A binder for this site on bacterial 8-oxo-dGTP diphosphatase had to complement a chemically mixed surface. Arginines and acidic residues lay among aromatic and aliphatic side chains, mostly on loops and strands, so the problem was to cover nonpolar groups without leaving their polar neighbours unpaired.

The target sequence was: MIDHRLVAGLFRAGDGVLLCHRRSDRRWYPDVWDLPGGHVDDGENPRRALVRELREELGVHVDVPTEGPDTVIRDRDARIELSIWLIDSWRGEIANVAPDEHDDIRWFAAGDIASLSLAHPRYPELLRRALGDVL

The starting design was a 78-residue minibinder: MNEELKELFKEARKESGSGMGAYLAIKEISEYISKNDLSEEEYSKLSEAQQVLYKQVKAGEITSEQISKFFKAQKKEN

The predicted pose of the binder on its target:
Amino acid sequence: MIDHRLVAGLFRAGDGVLLCHRRSDRRWYPDVWDLPGGHVDDGENPRRALVRELREELGVHVDVPTEGPDTVIRDRDARIELSIWLIDSWRGEIANVAPDEHDDIRWFAAGDIASLSLAHPRYPELLRRALGDVL
Amino acid sequence: MNEELKELFKEARKESGSGMGAYLAIKEISEYISKNDLSEEEYSKLSEAQQVLYKQVKAGEITSEQISKFFKAQKKEN
């Protein structure tokens, strides 16, 4: 059976969340806003995978909490497990260090979410709840 | 030569580290391979990583290990 494990970080600052835009020239999920993250490698701890992916994509270091993930999205038909951590602090300056993968990185406030094309149907509710928790 | 499969592999190279994009790439490649047999010549032109993926699909099993190995091998080919 296929078990495809993914990790992502939901960065929060003020009343905003950080999203990464997938390039429009992609065959799969073109032109959508996604959370930063990626695959868990074989034998890799999921939290270490998230630290690695966030460094590779944003250039920041995050001490990922041992508690959590805060949300897990499972697609049983696809055998996918996406684990998402809320990230409220990090070291370094967020930058797009993987421009071949994303062509924009941007903060969005709650009022902006409804107008976005998002990478997952569960993201609108997830993002609204994360921002509601801050407020 | 199987131009559709070549295009799928070309596009999949863009997905290393890309979460759902990588999954969807493997799903579509697997669907193509399940419905199409490569000639010996076409198979021999695949990279080592692509040959492994092809065999796993024909055996009816794709594991998280094979997916991870495929994307790692794509990075090394650069």

All structures and effects on binding were computed with a model, and none was measured. Each mutant carried substitutions in the binder and was compared with the running best, initially the starting design.

## Mutant 1: positions 25 and 74

When Ala25Leu + Gln74Tyr was made, predicted binding to the target went down sharply. Ala25, in helix 2, had rested against target Trp28, whereas Gln74, in helix 5, had no lasting contact. The mutant could not be placed reliably on the target. Leucine may have crowded the tryptophan, although the paired change left this uncertain.

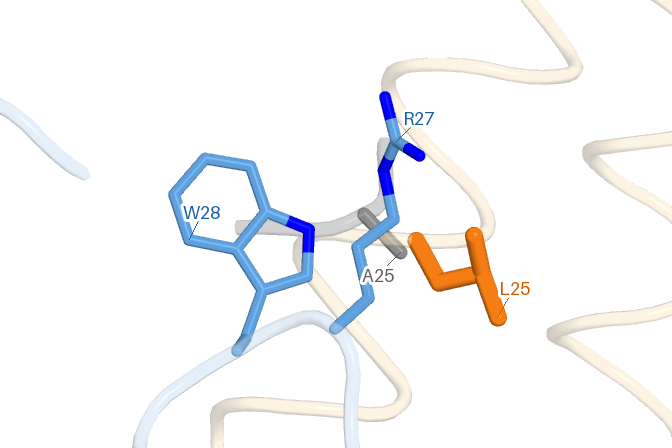
Ala25Leu near target Arg27 and Trp28, with the old side chain in gray, the new one in orange and target residues in blue. In every panel, a dashed line is a polar contact in that particular model; some don't hold up in repeat predictions, and the text doesn't count them.

## Mutant 2: positions 23 and 27

Assessed for binding, Tyr23Ala + Lys27Asn was predicted to bind far more strongly than the running best, and both helix 2 substitutions were carried forward. Tyr23 had lain against target His4, Ala78 and Ile80; alanine still touched His4 and hydrogen-bonded to it through its backbone. Lys27 had lacked a stable partner, but asparagine hydrogen-bonded to target His4, Arg79 and the Ala78 backbone. Binder Ser18 gained a bond to the target His39 backbone, while binder Ser64 lost one to that of Asp3. Removing the ring may have let the helix settle closer, but neither substitution could be credited alone.

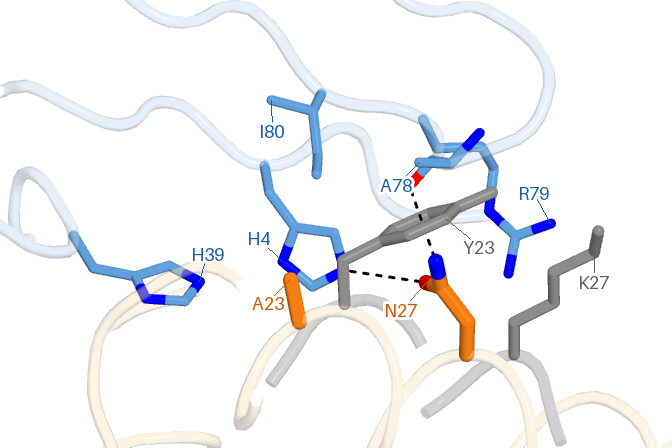
Tyr23Ala + Lys27Asn with target His4, His39, Ala78, Arg79 and Ile80.

## Mutant 3: positions 11 and 16

Introducing Glu11Gln + Ser16Ala gave essentially steady predicted binding, and the running best was retained. In helix 1, glutamine lay against target Arg27 and Trp28 as glutamate had, suggesting that the charge was dispensable. In the following loop, Ala16 gave up serine's hydrogen bond to target Glu101 without evident net cost.

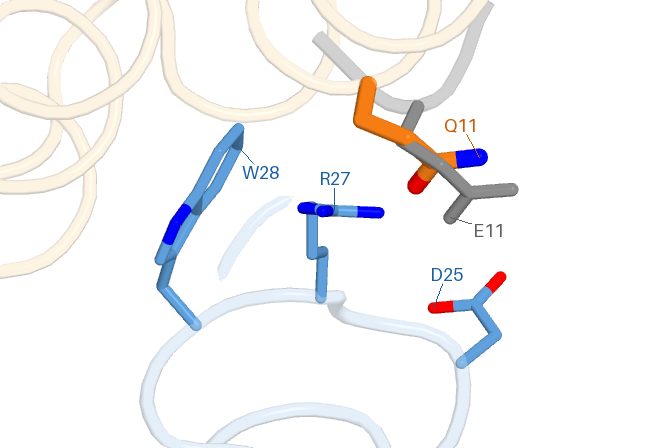
Glu11Gln beside target Asp25, Arg27 and Trp28.

## Mutant 4: positions 12 and 15

With Ala12Leu + Glu15Gly introduced, the computed affinity fell steeply. Loop residue Glu15 had formed a salt bridge with target Arg22 and leaned on Trp28, and glycine did neither. In helix 1, Ala12 had grazed target Trp28, while leucine found no consistent partner. The lost salt bridge and a more flexible loop plausibly contributed, as binder Ser16 and Ser18 also lost hydrogen bonds.

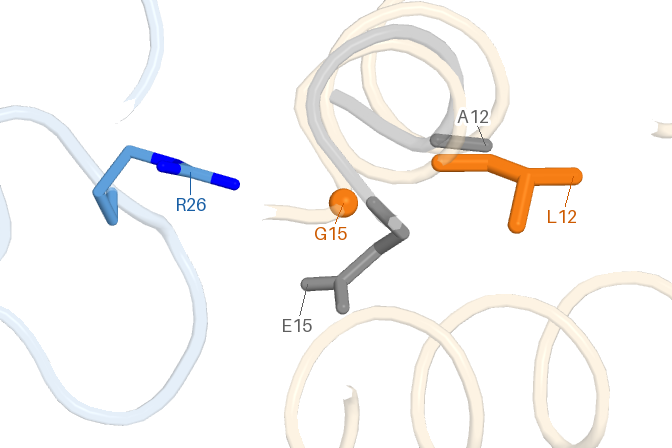
Ala12Leu + Glu15Gly near target Arg26, with the old binder superposed on the new pose.

## Mutant 5: positions 15 and 19

With Glu15Lys + Gly19Tyr, modelled binding weakened greatly. No dependable arrangement of the complex emerged, so only the earlier contacts offered clues. Lysine would put a positive charge where Glu15 had paired with target Arg22, and tyrosine would add bulk where the Gly19 backbone had hydrogen-bonded to target His39. Either could have displaced the loop.

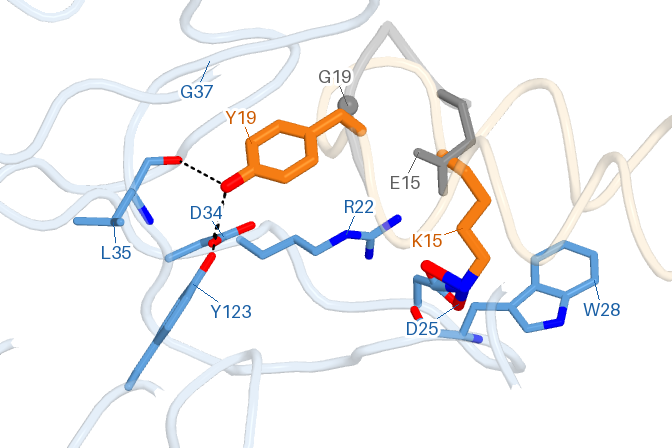
Glu15Lys + Gly19Tyr among target residues including Arg22, Trp28, Asp34 and Gly37.

## Mutant 6: position 65

When Glu65Asp was made, predicted binding stayed about level, and the substitution was not kept. Glu65, in helix 5, had hydrogen-bonded through its backbone to target Asp42 while sitting near that residue's negative charge. Aspartate bonded to the Asp42 backbone and also approached target Asp41, so shortening the side chain apparently left the repulsion unresolved.

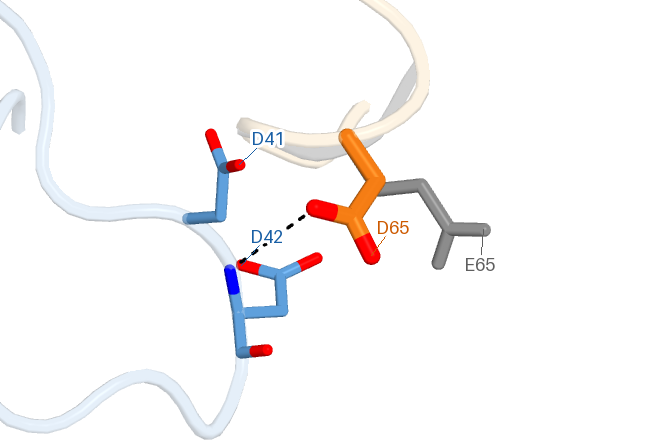
Glu65Asp beside target Asp41 and Asp42.

## Mutant 7: position 11

The Glu11Val mutant was predicted to bind far less strongly than the running best. Glutamate had lain along target Arg27 and Trp28, but with valine the binder's placement became uncertain. Since glutamine had been tolerated, the likelier cause was valine's short, β-branched shape, which offers less reach and suits a helix less well.

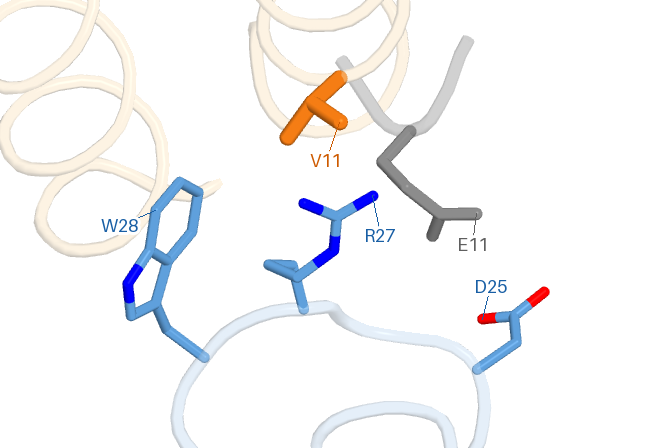
Glu11Val with target Asp25, Arg27 and Trp28.

## Mutant 8: position 27

Introducing Asn27Glu gave looser predicted binding. Glutamate kept a hydrogen bond to target His4 and formed a salt bridge with Arg79, but lost the bond to the Ala78 backbone. An amide can donate a hydrogen bond to a backbone carbonyl and a carboxylate cannot, which may explain the preference. Binder Ser18 and Gly19 also lost their bonds to target His39.

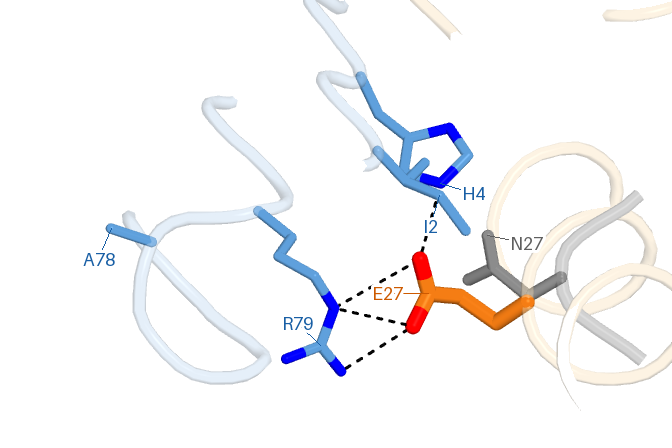
Asn27Glu with target Ile2, His4, Ala78 and Arg79.

## Mutant 9: positions 27 and 65

With Asn27Lys + Glu65Lys introduced, the modelled affinity fell. Lys27 only brushed target Asp77 and Ala78, replacing none of asparagine's hydrogen bonds. Lys65 removed a like-charge pairing and touched target Asp42, but formed no salt bridge. Any benefit there was probably outweighed by the losses at position 27.

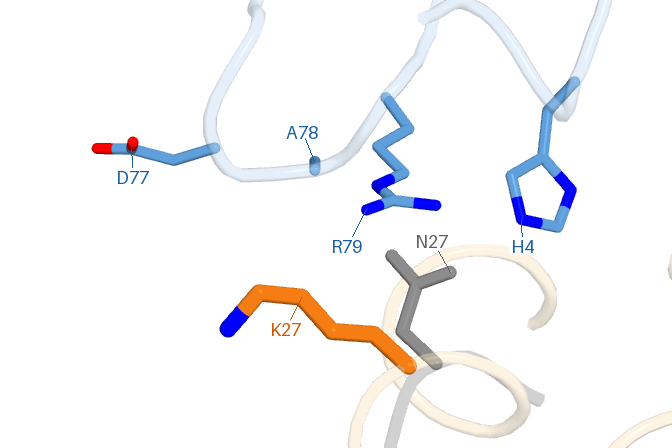
Asn27Lys near target His4, Asp77, Ala78 and Arg79.

## Mutant 10: positions 27 and 28

With Asn27Lys + Glu28Gln, predicted binding weakened severely. Lys27 traded asparagine's hydrogen bonds for one to the target Asp77 backbone. Its helix 2 neighbour, Gln28, preserved glutamate's packing and hydrogen bond with target Trp28 but lost the salt bridge to target Arg27. The steeper fall than in the previous mutant suggested that this bridge mattered, though it was not tested alone.

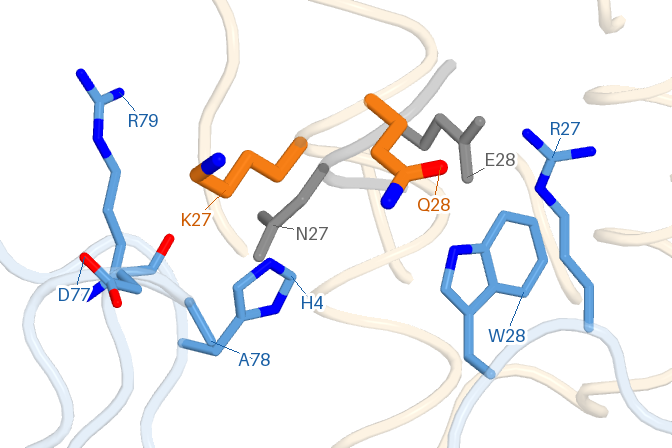
Asn27Lys + Glu28Gln with target His4, Arg27, Trp28, Asp77, Ala78 and Arg79.

## Mutant 11: positions 11 and 25

When Glu11Arg + Ala25Leu was made, computed binding went down sharply. Both original residues had touched target Trp28, and the mutant yielded no trustworthy complex. Arginine may have been repelled by target Arg27, and leucine may again have been too large, but their effects could not be separated.

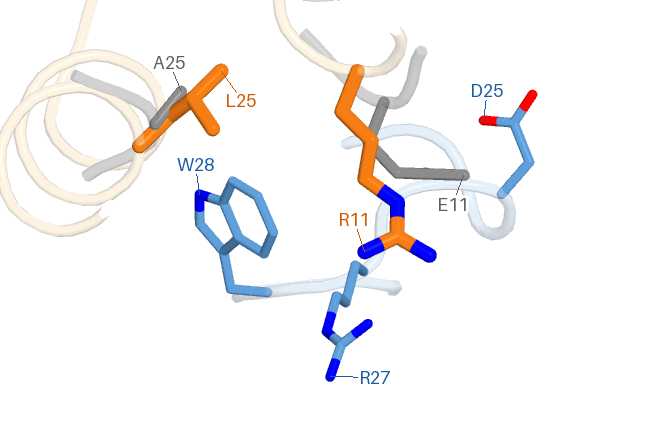
Glu11Arg + Ala25Leu beside target Asp25, Arg27 and Trp28.

## Mutant 12: positions 11 and 23

On assessment, Glu11Val + Ala23Thr was expected to bind far less strongly than the running best. Its position on the target was unresolved. Threonine might have disturbed the close approach of Ala23 to target His4, but Glu11Val alone had caused a large loss, so little could be inferred about position 23.

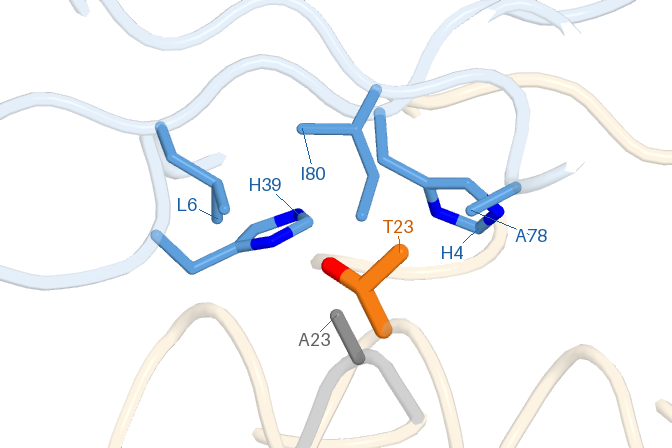
Ala23Thr among target His4, Leu6, His39, Ala78 and Ile80.

## Mutant 13: positions 18 and 27

Introducing Ser18Arg + Asn27His gave much looser modelled binding. Loop residue Ser18 had hydrogen-bonded to target Glu53 and the His39 backbone; arginine instead formed salt bridges with target Glu53, Glu56 and Glu57. His27, however, only skimmed target Asp77 and Ala78, and binder Gly19 and Ala23 lost their backbone hydrogen bonds. The new ion pairs apparently could not compensate for the lost bonds.

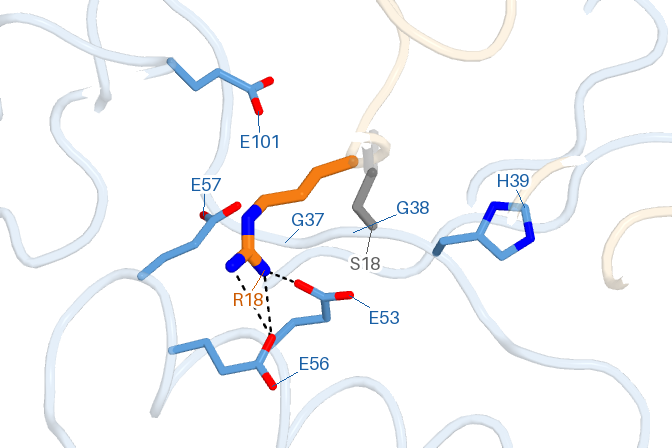
Ser18Arg with target residues including His39, Glu53, Glu56 and Glu57.

## Mutant 14: positions 20 and 24

With Met20Trp + Leu24Ala introduced, the predicted affinity rose, and this mutant became the running best. In helix 2, Met20 had contacted target Tyr29, Ile80 and His120. Tryptophan kept these partners, reached target Leu82 and Ala119, and hydrogen-bonded to Asp34 and Tyr123. Ala24 retained leucine's contacts with target Trp28 and Tyr29 but not Ala78. The gain could have come from fuller packing at position 20, reduced bulk at 24, or both.

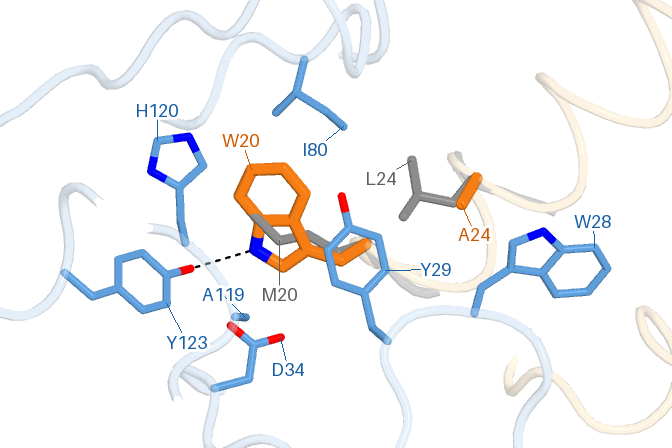
Met20Trp + Leu24Ala among target Trp28, Tyr29, Asp34, Ile80, Ala119, His120 and Tyr123.

## Mutant 15: positions 7 and 69

With Glu7Tyr + Lys69His, computed binding held roughly steady, and neither substitution was adopted. In helix 1, Tyr7 lay against and hydrogen-bonded to target Arg27, which glutamate had scarcely reached. In helix 5, His69 lost lysine's salt bridge to target Asp42. The effects may have cancelled, or both may have been small.

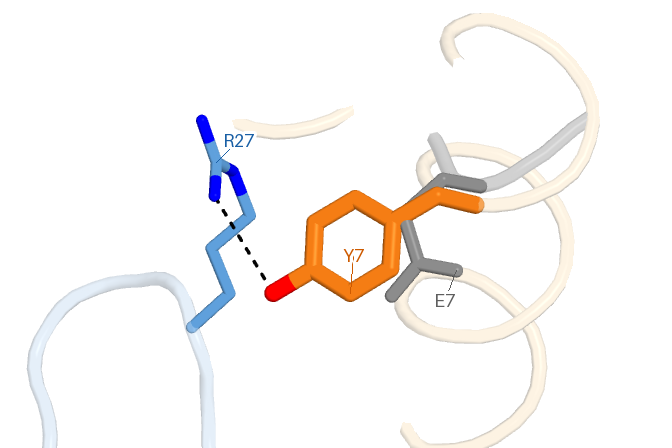
Glu7Tyr beside target Arg27.

## Mutant 16: position 20

When Trp20Leu was made, predicted binding went up, and the substitution was carried forward. Leucine nestled against target Leu6, Tyr29 and Ile80, giving up tryptophan's wider reach and its hydrogen bonds. The contacts alone did not explain the gain, although a compact aliphatic group may have fitted this hydrophobic patch with less strain.

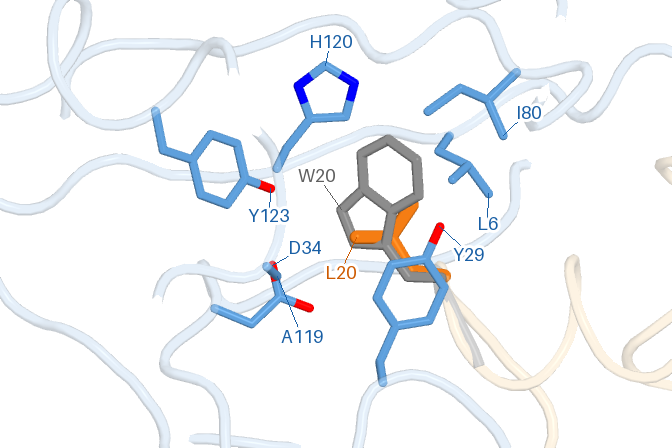
Trp20Leu among target Leu6, Tyr29, Asp34, Ile80, Ala119, His120 and Tyr123.

## Mutant 17: positions 27 and 68

The Asn27Lys + Ser68Asn mutant was predicted to bind less strongly than the running best. Lysine bonded to the target Asp77 backbone in place of His4 and Ala78. In helix 5, Asn68 exchanged serine's hydrogen bond to target Asp41 for one to the Val40 backbone. The decline was consistent with earlier replacements of Asn27, though position 68 may have contributed.

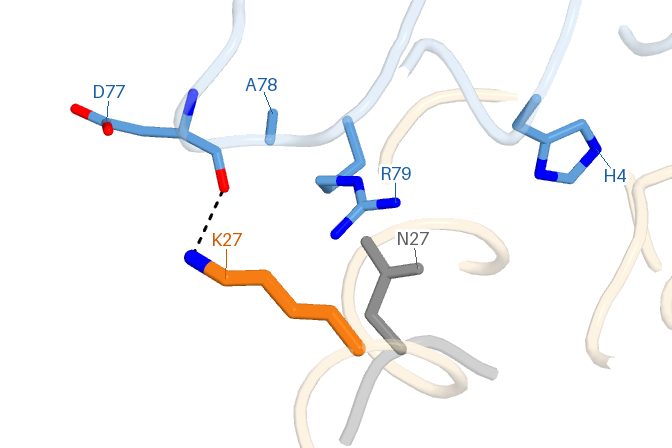
Asn27Lys with target His4, Asp77, Ala78 and Arg79.

## Mutant 18: positions 15 and 20

Introducing Glu15Arg + Leu20Tyr gave far looser predicted binding. Arg15 turned the salt bridge with target Arg22 into a meeting of like charges. Tyr20 left target Leu6, kept Tyr29 and Ile80, and reached Leu82 and His120, hydrogen-bonding to the latter. As position 20 had accommodated tryptophan, the charge reversal seemed the likelier main cause, though it was not isolated.

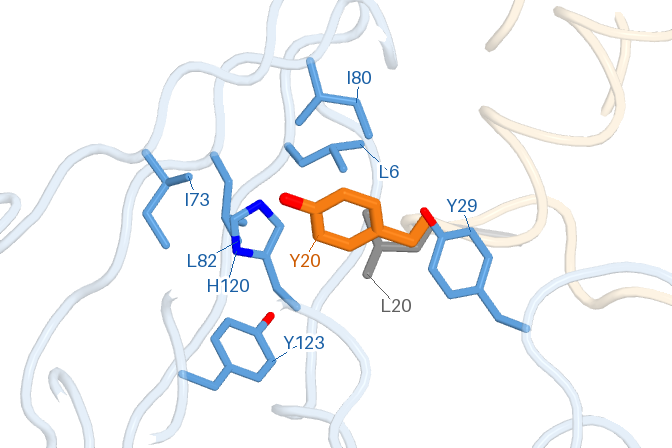
Leu20Tyr among target residues including Leu6, Tyr29, Ile80, Leu82 and His120.

## What the predictions favored

The best design overall was mutant 16, which differed from the start by Met20Leu + Tyr23Ala + Leu24Ala + Lys27Asn and was predicted to bind far more strongly, through a confidently modelled interface.

Its sequence was: MNEELKELFKEARKESGSGLGAAAAINEISEYISKNDLSEEEYSKLSEAQQVLYKQVKAGEITSEQISKFFKAQKKEN

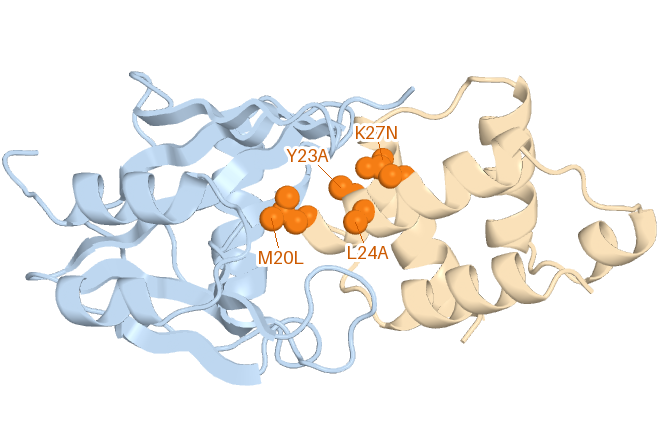
The final complex, with the target in pale blue, the binder in pale orange and side chains that differ from the start as orange spheres.

The predictions favored compact side chains on binder helix 2: leucine at position 20 against target Leu6, Tyr29 and Ile80, alanine at 23 against target His4, and alanines at 24 and 25 against target Trp28, although the alanines were examined only in paired substitutions. At position 27 they favored asparagine, whose amide linked target His4 to the Ala78 backbone; every mutant that replaced it fared worse.

Around this core, they favored glutamates at binder positions 15 and 28, facing target Arg22 and Arg27 respectively, and glutamate or glutamine at 11. Small residues at 18 and 19 appeared to suit the loop's approach to target His39, whereas positions 7, 16, 65 and 69 each tolerated a change. The predictions argued against valine at 11 and, less directly, against bulk at 19 or 25 and positive charge facing the target's arginines. They also discouraged adding salt bridges at the expense of existing hydrogen bonds to either backbone.